Engineer: The target is a DUF2493 domain-containing protein: MGLRILITGSRTWADRAMIRAALAEVWNPDSVLVSGACPNGADALCEACWAHWGGKIERHPADWDRYGRRAGFVRNEEIVKAGADVCLAFIRGNSAGASNTAKLAQEAGIETRIFRSAITT

The starting nanobody, numbered sequentially along its chain, is: EVQLVESGGGLVQPGGSLRLSCAASGFNSNFFTMSWVRQAPGKGLEWVATISYLGDKTDYVDSVKGRFTISRDNAKKSLYLQMNSLRAEDTAVYYCAKVRYVDGRIEILYRGQGTLVTVSS

Structure prediction before any mutation:
Amino acid sequence: MGLRILITGSRTWADRAMIRAALAEVWNPDSVLVSGACPNGADALCEACWAHWGGKIERHPADWDRYGRRAGFVRNEEIVKAGADVCLAFIRGNSAGASNTAKLAQEAGIETRIFRSAITT
Amino acid sequence: EVQLVESGGGLVQPGGSLRLSCAASGFNSNFFTMSWVRQAPGKGLEWVATISYLGDKTDYVDSVKGRFTISRDNAKKSLYLQMNSLRAEDTAVYYCAKVRYVDGRIEILYRGQGTLVTVSS
Repeated sequence: MGLRILITGSRTWADRAMIRAALAEVWNPDSVLVSGACPNGADALCEACWAHWGGKIERHPADWDRYGRRAGFVRNEEIVKAGADVCLAFIRGNSAGASNTAKLAQEAGIETRIFRSAITT
Repeated sequence: EVQLVESGGGLVQPGGSLRLSCAASGFNSNFFTMSWVRQAPGKGLEWVATISYLGDKTDYVDSVKGRFTISRDNAKKSLYLQMNSLRAEDTAVYYCAKVRYVDGRIEILYRGQGTLVTVSS
């Protein structure tokens, strides 16, 4: 069984180079990227990069039909409970969902690395 | 192939010291937390110590605090356990390990074959 790389991040994250550099440090062909499967931002960029390298991706989309507005937070709790070997959080501005996952990972004992984009341009 | 190779075990008198070493290959160990776990004869696995990937944060089981020191040398992809003031109850096979926290429990993802430490008069 390989390493589990949890990623989370802002739906507005756009810095592909930072994502690629961070993923390269933890890359192993037997590892799985664990994603919340958001179609934009950090999830999408991480998934695209990892897939381009031929890596395996485990997706955890939110169940909006069942949980409504809480779906993202319920999904984040499930992801963290399943365990990961590192959490990479790509946070731009105020991102309550990404900050929630990062905090949950830290509380679960998962080593968590936070990356921030330069917003002050 | 992931390999963790422990060395440095042996027979030592109570109050003595040993230094255990672990060489890692087959995954990028420099970017993950690493741990020592041990198994006393006829007992289950016990977590002993964990070190962050940069080496700046450590944690220990209470029974070894002040006596054992975990360290790492990322340039050599190596992990160490300095064991001082050894006691008979420290007798165990010691394993270098990558552990994962799953739902409040420790799961061993990778470990070596271990090195035997015997503390006896």

Analyst: Every structure and outcome here is computed, and none is measured.

Engineer: The first round is p.Leu109Tyr. The binder's Leu109, in CDR3, rests against target Met1 and Leu3. Is the replacement harmful or helpful to the complex?

Analyst: Very harmful, the predictions say, so the starting design remains the parent sequence. The variant has no reliable placement on the target. Tyrosine's larger, polar-tipped ring may fit poorly against these hydrophobic residues.

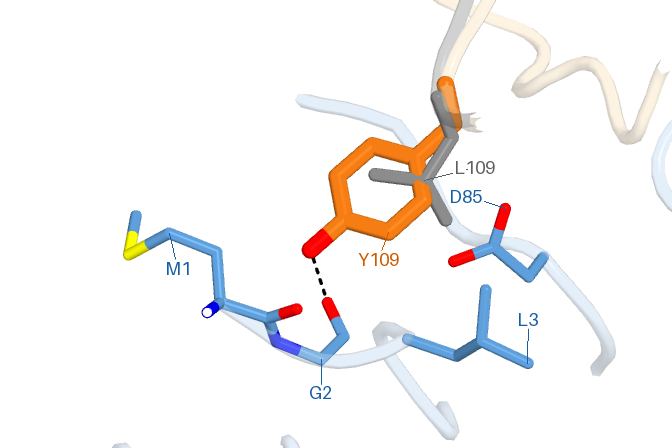
Replacement p.Leu109Tyr, with the old side chain gray, the new one orange, and target Met1, Gly2, Leu3 and Asp85 blue. Only one of the repeated predictions is pictured each time, with dashes for its possible hydrogen bonds; only those that persist from model to model count as bonds in the text.

Engineer: In CDR1, Phe31 touches target Glu25 and hydrogen-bonds through its backbone to target Arg113. True or false: p.Phe31Arg would boost predicted affinity.

Analyst: False; predicted affinity goes down, and the parent sequence stays. The binder sits differently, with Arg31 contacting target Lys81 and Ala108 and hydrogen-bonding to the backbones of Lys81 and Ala84. The added charge may disfavor the original placement near target Arg113.

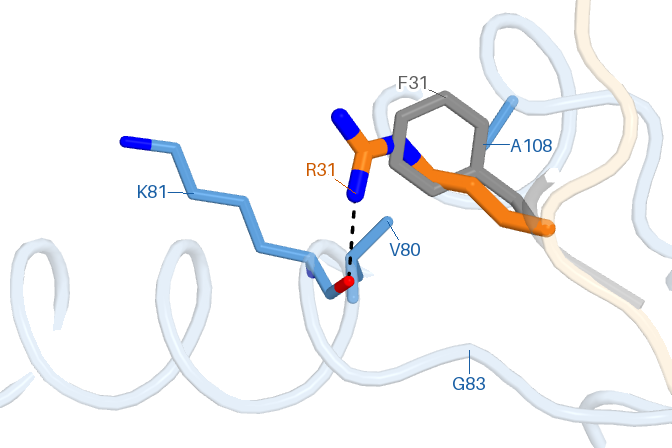
Replacement p.Phe31Arg near target Val80, Lys81, Gly83 and Ala108, with the old binder laid onto the new pose.

Engineer: Val102 in CDR3 only grazes target Lys81, Ala82 and Gly83. Suppose someone swaps in p.Val102Ile. Is that an upgrade?

Analyst: No, a large predicted downgrade, so valine stays. No dependable bound arrangement emerges. Perhaps the loop lacks room for another carbon, but such light contacts don't explain the size of the loss.

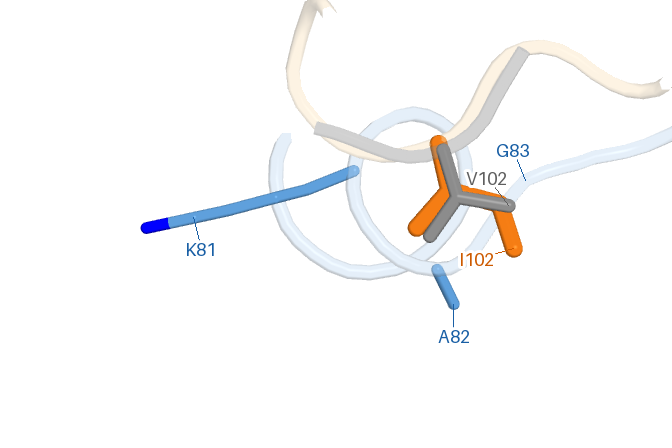
Replacement p.Val102Ile beside target Lys81, Ala82 and Gly83.

Engineer: Glu107 in CDR3 has no lasting contact with the target. Does p.Glu107Phe cost us anything?

Analyst: No, it gains a great deal of predicted binding and enters the parent sequence. Phe107 lies against target Met1, and the binder's Arg100 now touches target Gly83. The ring probably gives methionine a hydrophobic partner that charged glutamate cannot offer.

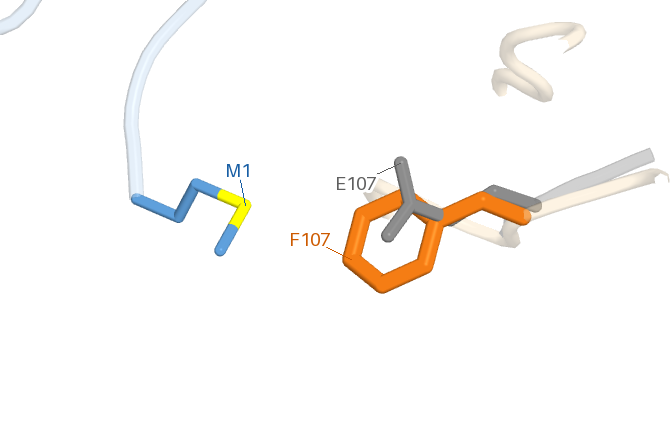
Replacement p.Glu107Phe beside target Met1.

Engineer: The binder's Phe31 still meets target Glu25 and Arg113. If the binder carried p.Phe31Tyr, would its modelled binding get stronger?

Analyst: No, it is expected to stay about the same, so phenylalanine remains. Tyr31 keeps the Glu25 contact and adds a hydrogen bond there, but loses the backbone bond to Arg113. The two changes may cancel.

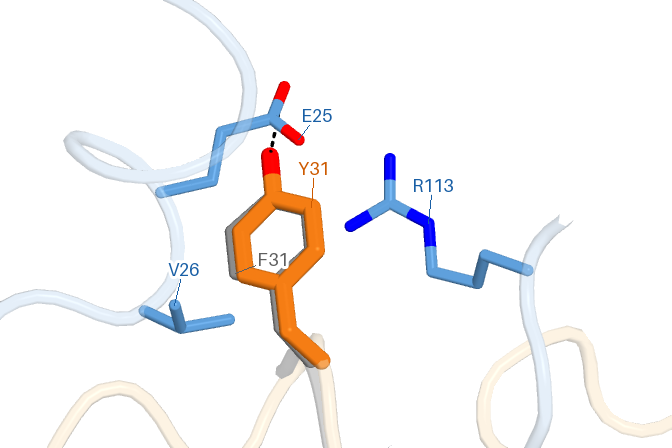
Replacement p.Phe31Tyr with target Glu25, Val26 and Arg113.

Engineer: Tyr101 in CDR3 brushes target Gly83 and Ala108. Is p.Tyr101Arg harmful or helpful?

Analyst: Neither; it is predicted to be roughly neutral and isn't kept. Arg101 finds no stable partner. Elsewhere, the binder's Asn28 and Tyr53 gain hydrogen bonds to target Glu25 and Arg113, respectively, while its Phe31 and Tyr53 lose backbone bonds and Arg100 leaves target Gly83. That looks like an even trade.

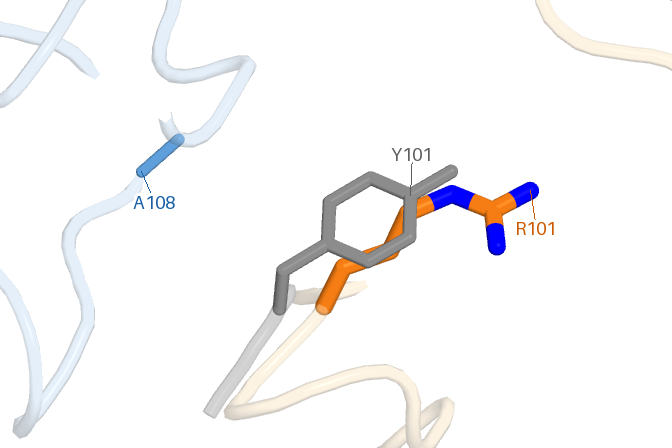
Replacement p.Tyr101Arg near target Ala108.

Engineer: Phe27 in CDR1 leans on target Leu3. True or false: p.Phe27Leu would raise predicted affinity.

Analyst: False; computed affinity falls sharply, and Phe27 stays. Leu27 makes no persistent contact. The binder's Asn28 loses its bond to target Glu25, Phe31 leaves that same residue, and Lys98 leaves target Leu3, although Tyr110 reaches target Met1. The ring may help hold CDR1 in shape.

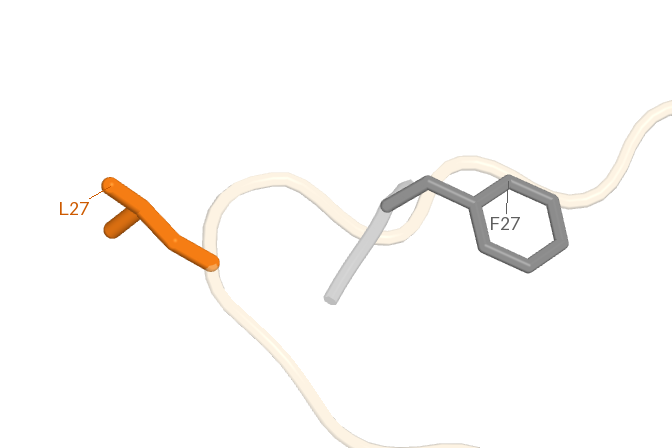
Replacement p.Phe27Leu, with the old binder laid onto the new pose.

Engineer: Arg100 in CDR3 forms a salt bridge with target Asp85, hydrogen-bonds to the backbone of Gly2, and touches Gly83 and the like-charged Arg4. Would swapping in p.Arg100Asn be an upgrade?

Analyst: No, a severe predicted downgrade, so arginine stays. The variant cannot be placed with confidence. Short, neutral asparagine cannot make the salt bridge, which probably outweighs any relief of repulsion from target Arg4.

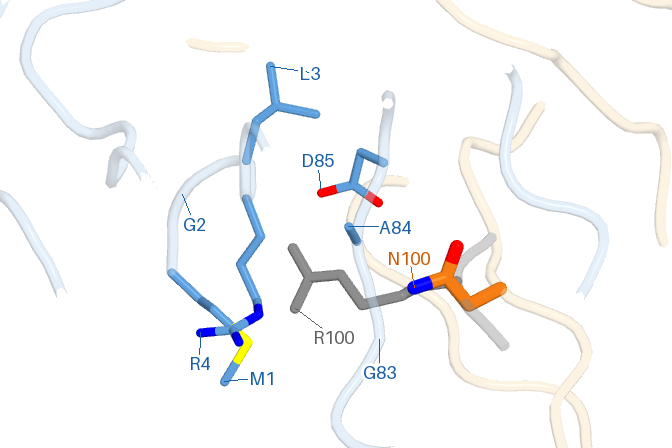
Replacement p.Arg100Asn laid onto the earlier pose, with target residues including Gly2, Arg4, Gly83 and Asp85.

Engineer: Thr33 in CDR1 makes only glancing contact with target Glu111. Does p.Thr33Ser cost us anything?

Analyst: No, it gains predicted binding and joins Phe107 in the parent sequence. Ser33 makes a backbone hydrogen bond to Glu111, and the binder's Asn28 gains one to the backbone of target Trp27. Binder Lys98 loses its salt bridge to target Asp85. Removing threonine's methyl group may let the loop settle more comfortably.

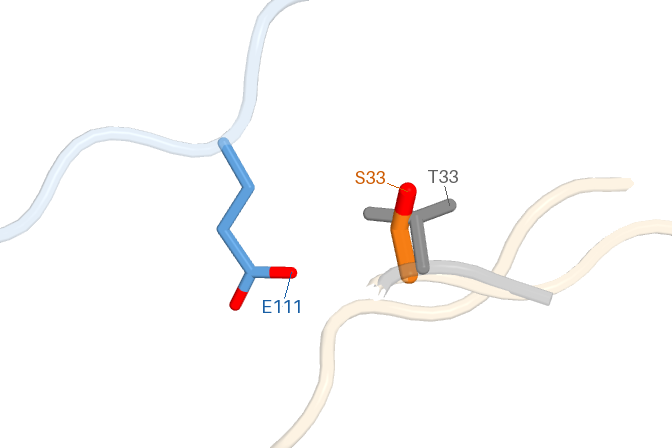
Replacement p.Thr33Ser beside target Glu111.

Engineer: In this parent sequence, Arg100 still engages target Gly2, Arg4, Gly83 and Asp85. If the binder now carried p.Arg100Asn, would modelled binding get stronger?

Analyst: No, it is predicted to weaken greatly instead, and Arg100 remains. Again no trustworthy complex appears, suggesting that arginine's reach and charge matter with either residue at binder position 33.

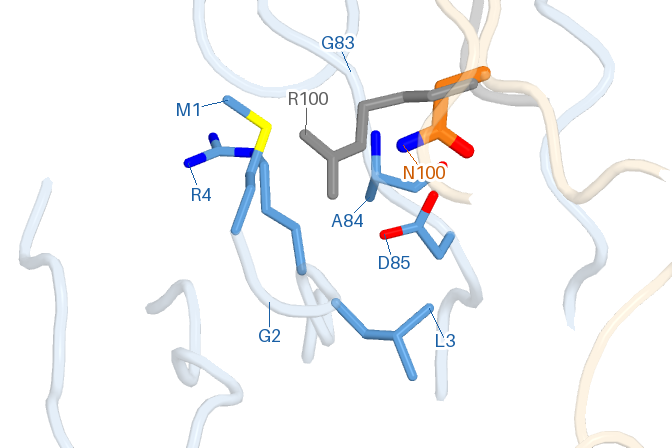
Replacement p.Arg100Asn superimposed on the earlier pose, near target Gly2, Arg4, Gly83 and Asp85.

Engineer: Tyr110 in CDR3 sits against target Leu3 and hydrogen-bonds to the backbone of Met1. Is p.Tyr110Ile harmful or helpful?

Analyst: Very harmful in the predictions, so tyrosine stays. Ile110 touches Met1 but loses both original interactions. The binder's Asn28 and Arg100 also lose their bonds to the target backbone, although its Phe27 reaches Met1 and Lys98 regains its salt bridge. Tyrosine's combination of ring and hydroxyl probably anchors this region in a way isoleucine cannot.

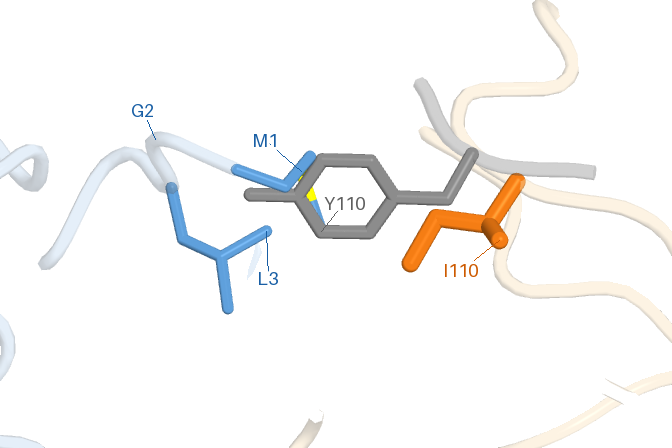
Replacement p.Tyr110Ile with target Met1, Gly2 and Leu3.

Engineer: Tyr53 in CDR2 lies along target Glu111 and Arg113, with a backbone hydrogen bond to Glu111. Suppose someone swaps in p.Tyr53Arg. Is that an upgrade?

Analyst: No, more of a wash as modelled, and it isn't adopted. Arg53 keeps those contacts and adds a salt bridge to Glu111, but repulsion from Arg113 may offset it. The binder's Lys98 regains its salt bridge, while its Asn28, Phe31 and Ser33 give up hydrogen bonds.

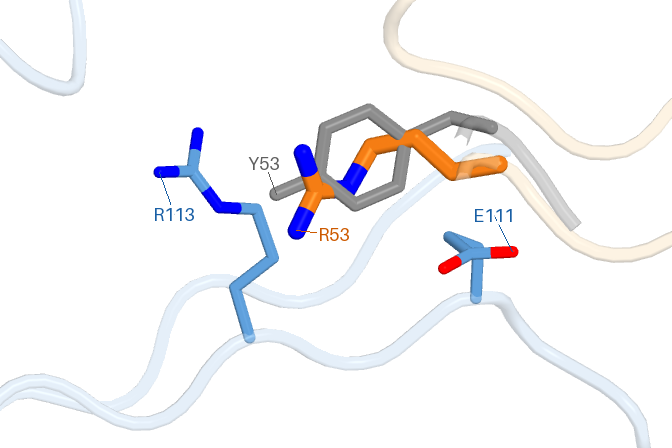
Replacement p.Tyr53Arg beside target Glu111 and Arg113.

Engineer: Leu54 in CDR2 just skims target Glu111. Does p.Leu54Met cost us anything?

Analyst: No cost; predicted binding holds, and the parent sequence is unchanged. Met54 has no consistent target contact, so this position probably contributes little to the interface.

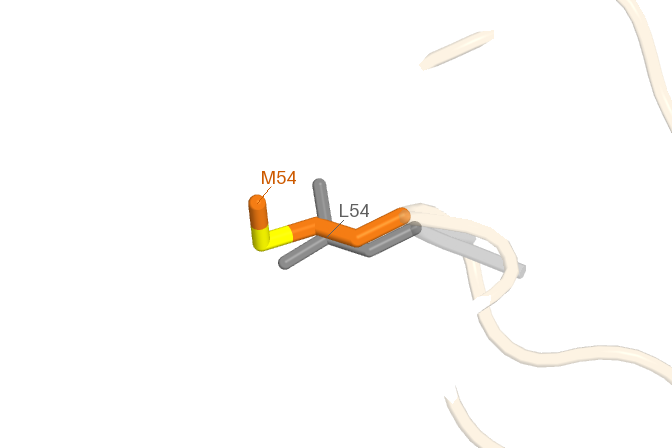
Replacement p.Leu54Met in close-up.

Engineer: The binder's Phe31 touches target Glu25, with its backbone bonded to Arg113. With p.Phe31Ala, would modelled binding get stronger?

Analyst: No, it is expected to stay about the same, so Phe31 remains. Ala31 touches target Val26 and keeps the backbone bond. With alanine and tyrosine both tolerated, arginine's setback probably comes from what it adds rather than from losing the ring.

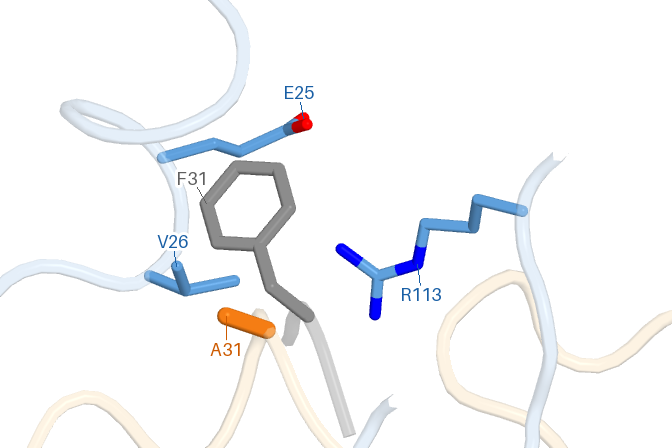
Replacement p.Phe31Ala with target Glu25, Val26 and Arg113.

Engineer: The binder's Phe27 now only grazes target Leu3. True or false: p.Phe27Leu would boost this parent sequence's predicted affinity.

Analyst: False; predicted affinity again drops steeply, and phenylalanine stays. Leu27 touches target Asn28, and binder Lys98 bonds to the backbone of target Asp85. However, the binder's Phe32 leaves Asp85, Arg100 loses its bond to target Gly2, and Phe107 leaves target Met1. Such scattered losses again suggest that the ring supports the loops.

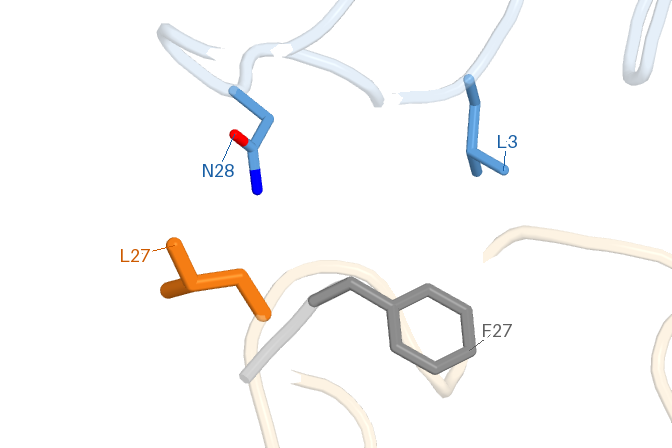
Replacement p.Phe27Leu near target Leu3 and Asn28.

Engineer: Which design comes out best?

Analyst: The one carrying p.Thr33Ser+p.Glu107Phe, which has a confidently modelled interface and is predicted to bind far better than the start: EVQLVESGGGLVQPGGSLRLSCAASGFNSNFFSMSWVRQAPGKGLEWVATISYLGDKTDYVDSVKGRFTISRDNAKKSLYLQMNSLRAEDTAVYYCAKVRYVDGRIFILYRGQGTLVTVSS

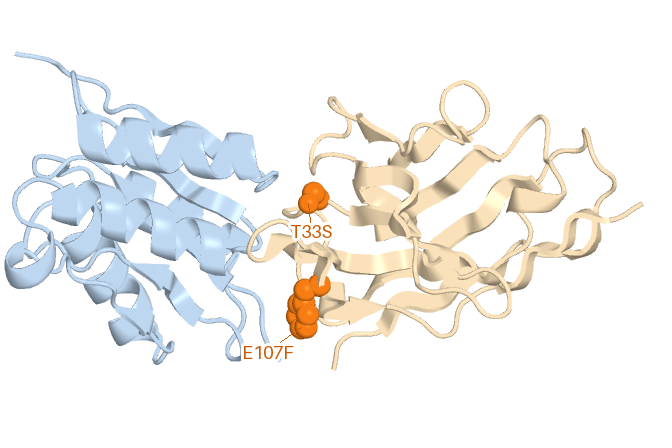
The whole final complex, with the target pale blue, the binder pale orange, and Ser33 and Phe107 as orange spheres.

Engineer: What does this target want from a binder?

Analyst: The predictions favor hydrophobic cover for target Met1 and Leu3, supplied by the binder's Phe107, Leu109 and Tyr110, and a long, positive Arg100 reaching target Asp85. In CDR1 they favor aromatic Phe27 and small Ser33. Binder Phe32 nestles against target Leu3, Ile5, Val26 and Val86, though no round tests it.

They disfavor tyrosine at binder position 109, isoleucine at 102 or 110, asparagine at 100, leucine at 27 and arginine at 31. Position 31 accepts the uncharged replacements tried, and 53, 54 and 101 each tolerate theirs without gain. Light contact alone doesn't make a position safe to change, as Phe27 and Val102 show.